# Shaping a minibinder for an anti-sigma factor

The target is an anti-sigma regulatory factor (Ser/Thr protein kinase) from Actinokineospora, possibly a single domain of it.

Target sequence: MTTHQDLAVFSTTVPARAEQLAPLRGRIRGWLAGLRVPTAVRQDVVLAAHEAISDAIDQPRDDRDATVTLHWDRDVVVLTAVDHFTWTARAQHGEHPGERRLRVISRVAERVDLDIDADRGTLTAYFSVPRVIQSR

Starting binder: SMTPEEKIAKAKKLIEENDDFAKIARILFEAFQNANPEQRKEIKELLKKAGDKQHEQIKKSRKENQ

Predicted starting complex, target first:
Amino acid sequence: MTTHQDLAVFSTTVPARAEQLAPLRGRIRGWLAGLRVPTAVRQDVVLAAHEAISDAIDQPRDDRDATVTLHWDRDVVVLTAVDHFTWTARAQHGEHPGERRLRVISRVAERVDLDIDADRGTLTAYFSVPRVIQSR
Amino acid sequence: SMTPEEKIAKAKKLIEENDDFAKIARILFEAFQNANPEQRKEIKELLKKAGDKQHEQIKKSRKENQ
Repeated sequence: MTTHQDLAVFSTTVPARAEQLAPLRGRIRGWLAGLRVPTAVRQDVVLAAHEAISDAIDQPRDDRDATVTLHWDRDVVVLTAVDHFTWTARAQHGEHPGERRLRVISRVAERVDLDIDADRGTLTAYFSVPRVIQSR
Repeated sequence: SMTPEEKIAKAKKLIEENDDFAKIARILFEAFQNANPEQRKEIKELLKKAGDKQHEQIKKSRKENQ
């Protein structure tokens, strides 16, 4: 008997460019809708993913890909953004775009974890899905 | 500019005051760049503590709003 339930996973790697944001939002929204995630939660997850990808776009010196992973873990949607929010660039003209974006994510997520390594920063955000809707 | 030790002390104060998570995270990321191994371990612990405090604040706010 298989004890490991199939967890729904969405993973995408796109060029870190602004024109990728609208298609990305559409794909994430569609995936969450297919899982019957409530609209309010879908909007929060899409916003957080948008901010995470936008952080990679704000650092254009190394036009690299941006990777975002979503998975459904029972009554929680989990967003992971690897190698984001490294903040090696200092604030320019008194601004710090990464701080602003992280603040937005923190406002819509139930929990945000940041893990740093010498080479990588990883953001993990958690979004609760009301169980009552699922049980019907 | 501030040393890693000074940035860590500032972050601890902001955590105690339940200040903005994103601001605390920025200061800790900046400290990490020049931190020694012991300071890096402490920075990781403080990031977790800051996240835990933010999570507690969100749970408290949601209870008060229903």

All structures and all effects of edits described here are computed predictions, not measurements.

## The target's helix and neighbouring strand

Problem: Binder A22, in helix 2, packs against target E99, L102 and R103. Is A to Y at position 22 predicted to be favourable or unfavourable for binding?

Solution: Strongly unfavourable, so the start remains the baseline. Tyrosine meets the same residues, but binder D20 loses its salt bridge to target R103 and binder A25 leaves target W87. The ring probably crowds closely packed helices.

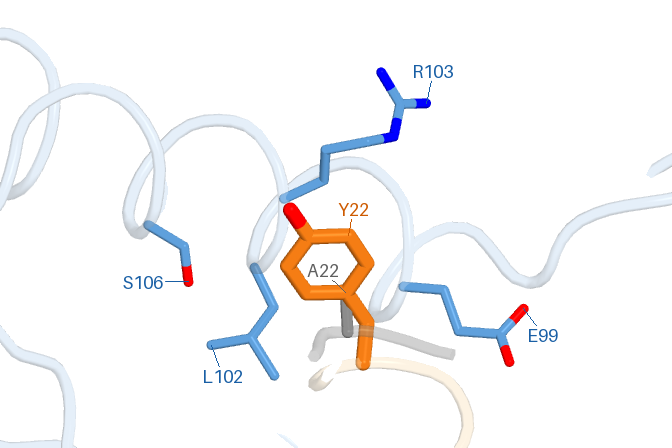
A to Y at position 22 beside target E99, L102 and R103, with the old side chain gray, the new one orange and the target blue. The close-ups each come from a single predicted structure, whose polar contacts are dashed; the discussion ignores those that don't recur across predictions.

Problem: Binder Q54, in helix 3, hydrogen-bonds to the backbone of target S106. How is predicted binding affected by Q to N at position 54?

Solution: Positively, and this variant becomes the baseline. Asparagine only grazes S106, while binder F32 gains target A118. The shorter amide may let the binder settle differently.

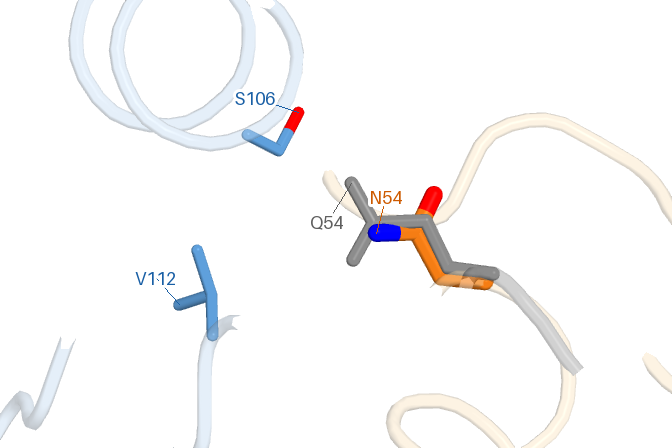
Q to N at position 54, with target S106 and V112.

Problem: Binder R62, in helix 3, hydrogen-bonds to the backbone of target V108 and lies against E110. Is R to Y at position 62 a predicted gain or loss for binding?

Solution: Seemingly a loss, so it is dropped. Tyrosine finds no lasting partner, and binder K44 loses its hydrogen bond to target I116's backbone. Arginine's reach and charge probably suit this acidic spot.

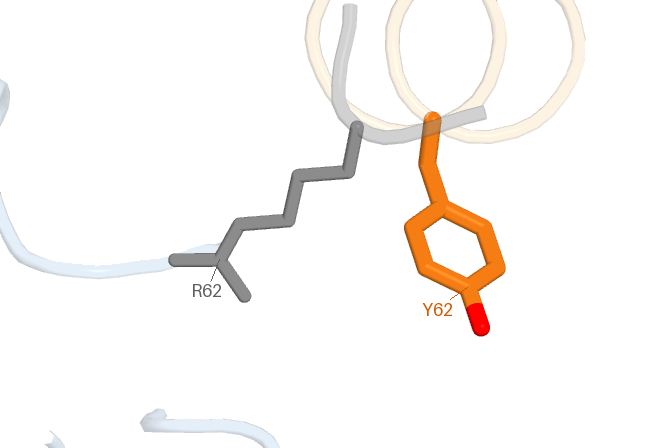
R to Y at position 62, with no target residue near enough to draw.

Problem: In binder helix 3, L47 packs against target L114 and I116, while H55 touches target E110 and R111 and hydrogen-bonds to E110's backbone. Are L to Q at position 47 and H to D at position 55 together expected to favour binding?

Solution: They are strongly unfavourable and are discarded. Of those partners, Q47 keeps only L114 and D55 only R111, and packing along binder helix 2 thins. A polar group on a hydrophobic patch or an acid near E110 could be responsible; the pair cannot be separated.

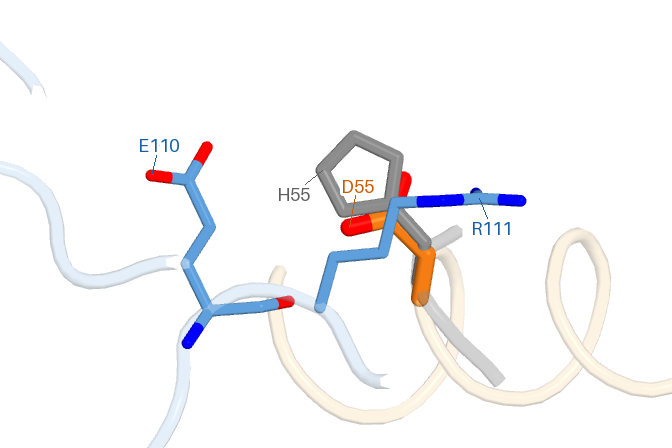
H to D at position 55, with target E110 and R111.

## The strand around R111 and V112

Problem: Binder G51, in helix 3, hardly contacts target V112. What does G to S at position 51 do to predicted binding?

Solution: It improves it, giving a new baseline. Serine hydrogen-bonds to V112's backbone, binder N54 bonds to target S106's backbone, and binder I58 meets target R107. A small hydroxyl satisfying the strand's edge apparently outweighs contacts lost by binder F21, F29 and K44.

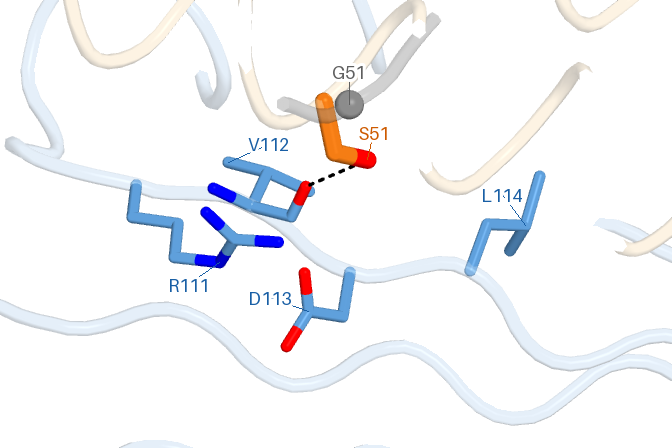
G to S at position 51, with target R111, V112, D113 and L114.

Problem: Binder K48, in helix 3, sits near the like-charged target R111; binder H55 touches target E110 and R111 and bonds to E110's backbone. Do K to D at position 48 and H to Q at position 55 make a predicted gain or loss for binding?

Solution: Seemingly a gain, and both join the baseline. D48 forms a salt bridge with R111, despite target D113 nearby. Q55 trades the backbone bond for a hydrogen bond to R111, and binder K59 pairs with E110. Better charge matching is plausible, though neither edit is tested alone.

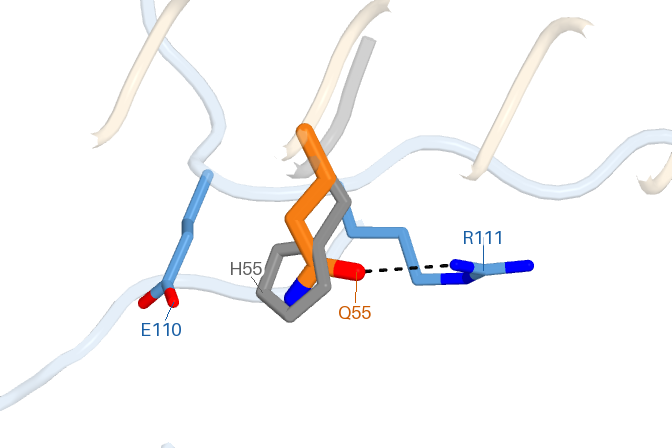
H to Q at position 55, with target E110 and R111.

## The hydrophobic patch and its borders

Problem: Binder F29, in helix 2, rests on target F85, W87, L114 and I116. Is F to I at position 29 predicted to be favourable or unfavourable for binding?

Solution: Neither; it looks neutral, and F29 stays. Isoleucine retains W87 and I116, suggesting that a smaller hydrophobic group suffices.

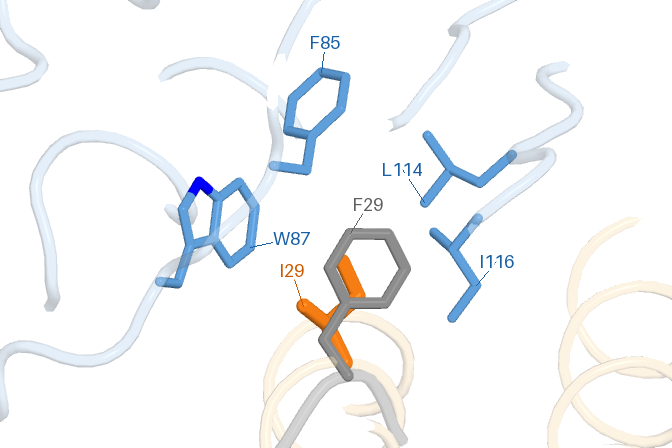
F to I at position 29, with target F85, W87, L114 and I116.

Problem: Binder K44, in helix 3, now just brushes target I116. How is predicted binding affected by K to I at position 44?

Solution: Very negatively, so K44 stays. The variant has no reliable modelled placement on the target. Lysine's slight contact does not explain so large an effect.

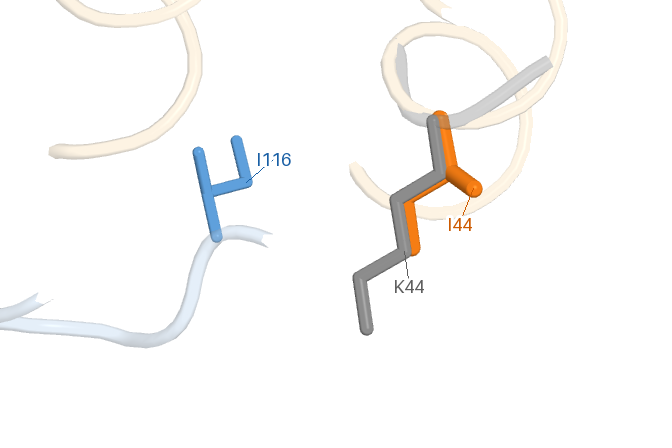
K to I at position 44, overlaid on the baseline pose beside target I116.

Problem: Binder R26, in helix 2, touches target H96 and salt-bridges to E99; binder I58, in helix 3, packs against target R107. Would R to Y at position 26 with I to L at position 58 be a predicted gain or loss for binding?

Solution: Seemingly a wash, and neither is kept. Y26 spreads across target H96, G98, E99 and L102, while L58 makes only glancing contacts. Binder K59 and R62 lose their links to target E110 and V108. Gains and losses may cancel.

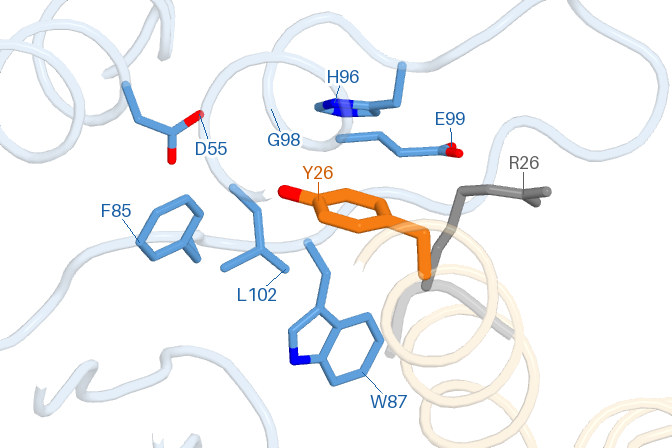
R to Y at position 26, with target W87, H96, G98, E99 and L102.

Problem: Binder Q33, in helix 2, skims target T88 and A118. Is Q to H at position 33 expected to be favourable or unfavourable for binding?

Solution: Neither, and the baseline stands. Histidine merely brushes target D119, so this position probably contributes little.

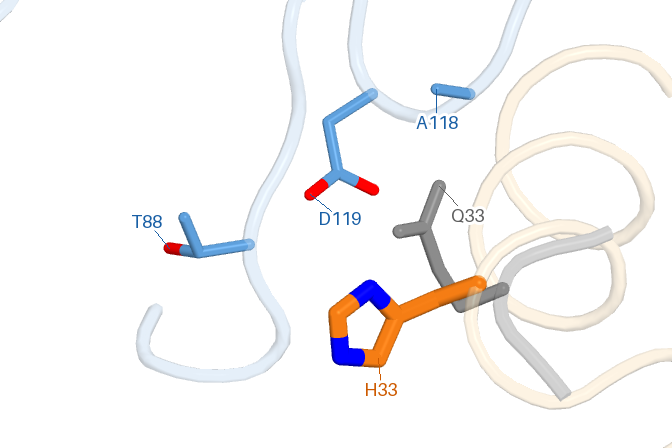
Q to H at position 33, with target T88, A118 and D119.

## The backbone at V112

Problem: Binder S51 hydrogen-bonds to the backbone of target V112. How does predicted binding respond to S to H at position 51?

Solution: Very negatively, so serine stays. No dependable bound arrangement emerges, probably because the ring cannot fit so close to the strand.

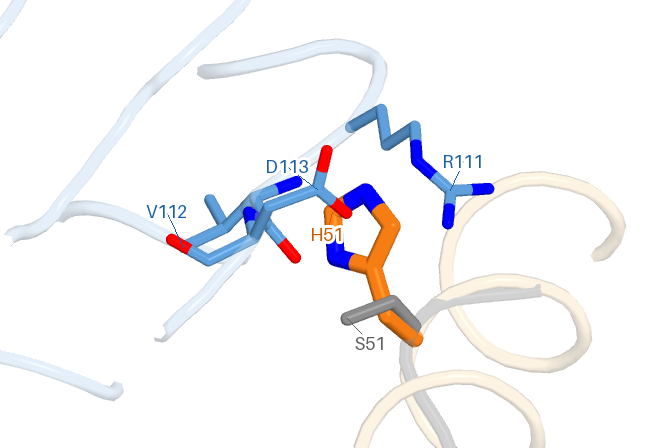
S to H at position 51, overlaid on the baseline pose beside target R111, V112 and D113.

Problem: From the same serine, bonded to target V112, is S to T at position 51 a predicted gain or loss for binding?

Solution: Seemingly a large loss, and it is dropped. Threonine has a hydroxyl but misses the hydrogen bond. Salt bridges from binder D48 to target R111 and from binder D20 to target R107 also vanish. Even an extra methyl appears too much here.

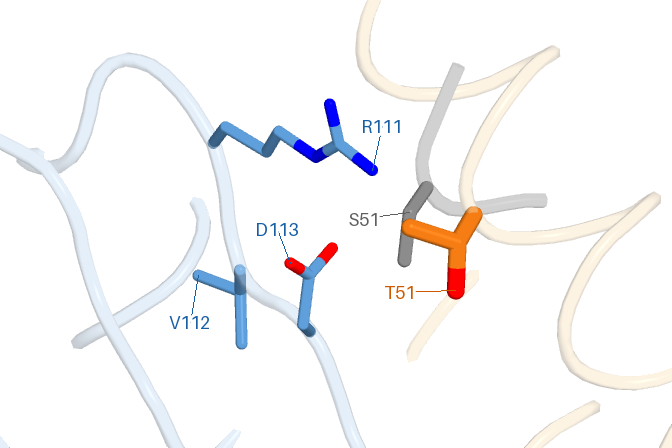
S to T at position 51, with target R111, V112 and D113.

## Helix 2 and the rim of the interface

Problem: Binder K23, in helix 2, lightly touches target E99 and R103. Is K to E at position 23 predicted to be favourable or unfavourable for binding?

Solution: It looks neutral and is not kept. Glutamate stays just as peripheral, although binder D20 loses its salt bridge to target R107. Charge at position 23 seems to matter little.

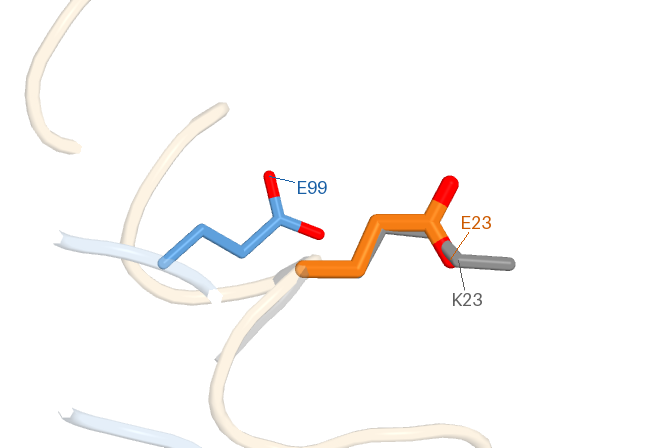
K to E at position 23, with target E99.

Problem: Binder R26 lies against target H96 and pairs with E99. How is predicted binding affected by R to Y at position 26 alone?

Solution: It isn't, really, so R26 stays. Tyrosine again covers target H96, G98, E99 and L102, so the salt bridge appears replaceable.

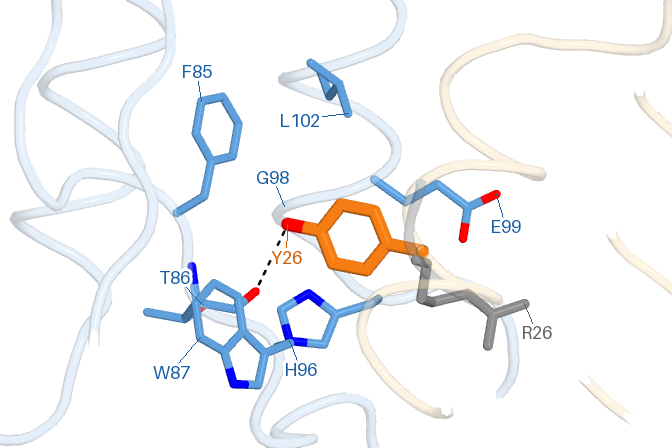
R to Y at position 26, with target H96, G98, E99 and L102.

Problem: Binder E30, in helix 2, grazes target H96. Is E to V at position 30 an expected gain or loss for binding?

Solution: Seemingly neither, and the baseline holds. Valine packs against target A89, probably too marginal a contact to matter.

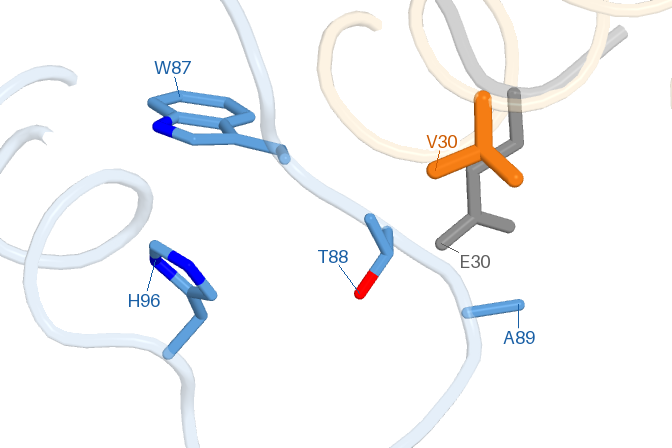
E to V at position 30, with target W87, T88, A89 and H96.

Problem: Binder K44 has only slight contact with target I116. Is K to R at position 44 predicted to be favourable or unfavourable for binding?

Solution: Neither, so lysine remains. Arginine hydrogen-bonds to I116's backbone without evident benefit. Given the isoleucine result, a long, positive side chain may be what suits this site.

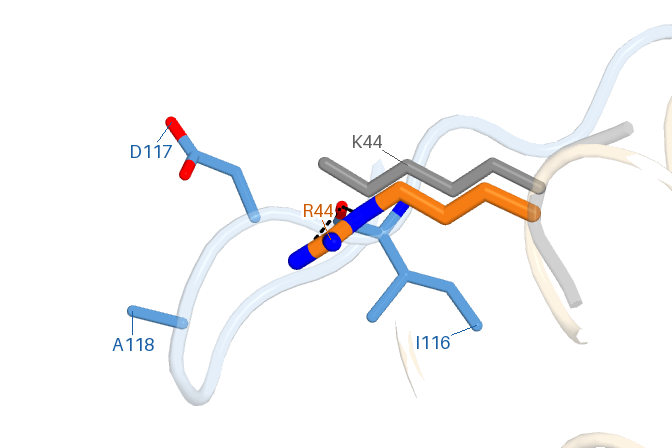
K to R at position 44, with target I116, D117 and A118.

Problem: Binder K23 sits at the fringe of target E99 and R103. What does K to R at position 23 do to predicted binding?

Solution: Very little, and it is not adopted. Arginine only brushes E99, consistent with an exposed, tolerant position.

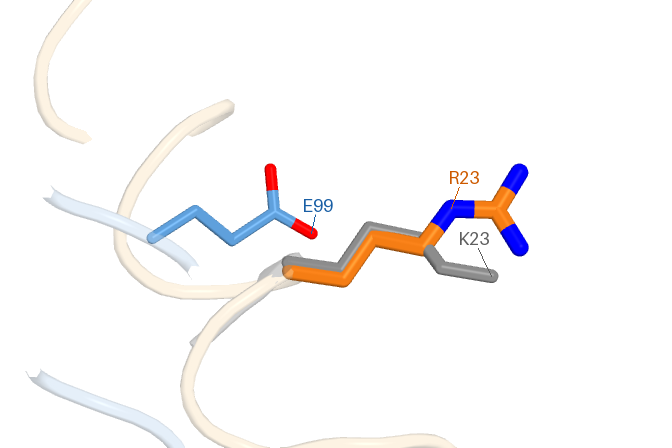
K to R at position 23, with target E99.

Problem: Binder R26 touches target H96 and salt-bridges to E99. Is R to Q at position 26 a predicted gain or loss for binding?

Solution: Seemingly a wash, leaving the baseline unchanged. Glutamine packs against target W87, H96 and E99, again suggesting that the charge is dispensable.

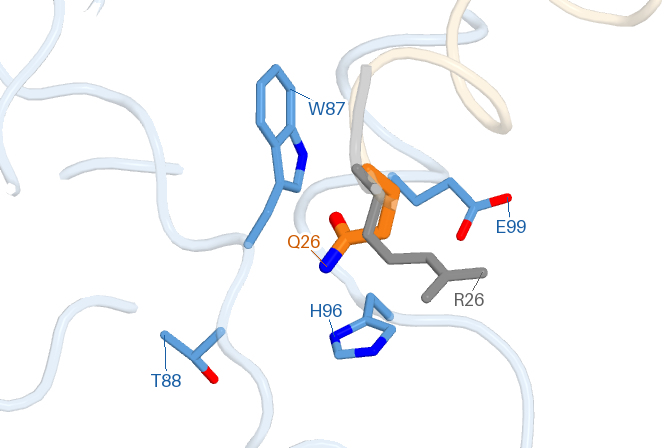
R to Q at position 26, with target W87, H96 and E99.

Problem: Binder F29 covers target F85, W87, L114 and I116. Is F to V at position 29 expected to be favourable or unfavourable for binding?

Solution: It looks neutral, and F29 stays. Valine keeps only I116, and binder F21 loses target L114. The contacts do not explain why so much packing can be spared.

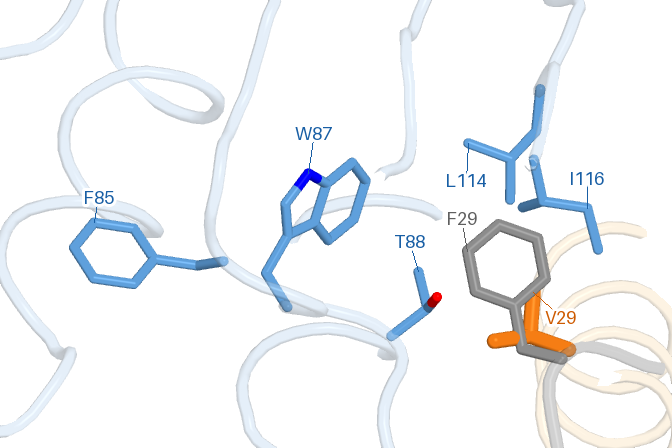
F to V at position 29, with target F85, W87, L114 and I116.

## What the target wants

The best design carries K to D at position 48, G to S at position 51, Q to N at position 54 and H to Q at position 55. It is predicted to bind far better than the start, with a confidently modelled interface.

Final binder: SMTPEEKIAKAKKLIEENDDFAKIARILFEAFQNANPEQRKEIKELLDKASDKNQEQIKKSRKENQ

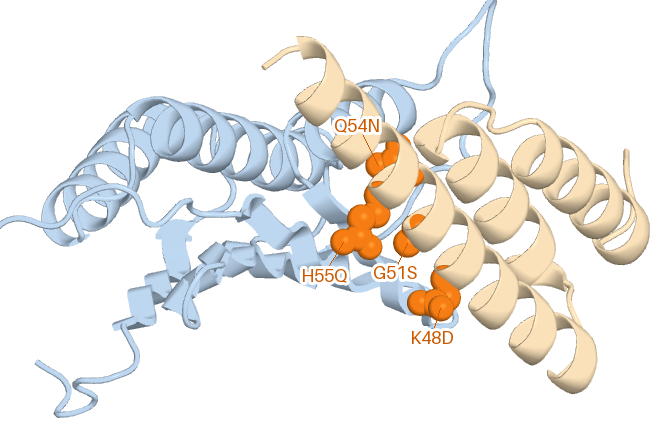
The final complex, with the target pale blue, the binder pale orange and side chains that differ from the start as orange spheres.

The predictions favour a close fit along binder helix 3: serine at 51 against target V112's backbone, asparagine at 54 by target S106, and arginine at 62 reaching target V108. They also favour matched polar partners, with binder D48, D52 and Q55 around target R111 and binder K59 at target E110, although D48 and Q55 are supported only as a pair.

Binder F21, F29, F32 and L47 supply hydrophobic packing across target L102, L114 and I116, and small A22 fits against the target's helix. Position 29 accepts smaller hydrophobic residues, while 23, 26, 30 and 33 tolerate the edits tried.

The predictions argue against bulk at binder position 22, anything larger than serine at 51, tyrosine at 62, isoleucine in place of lysine or arginine at 44, and glutamine at 47 combined with aspartate at 55.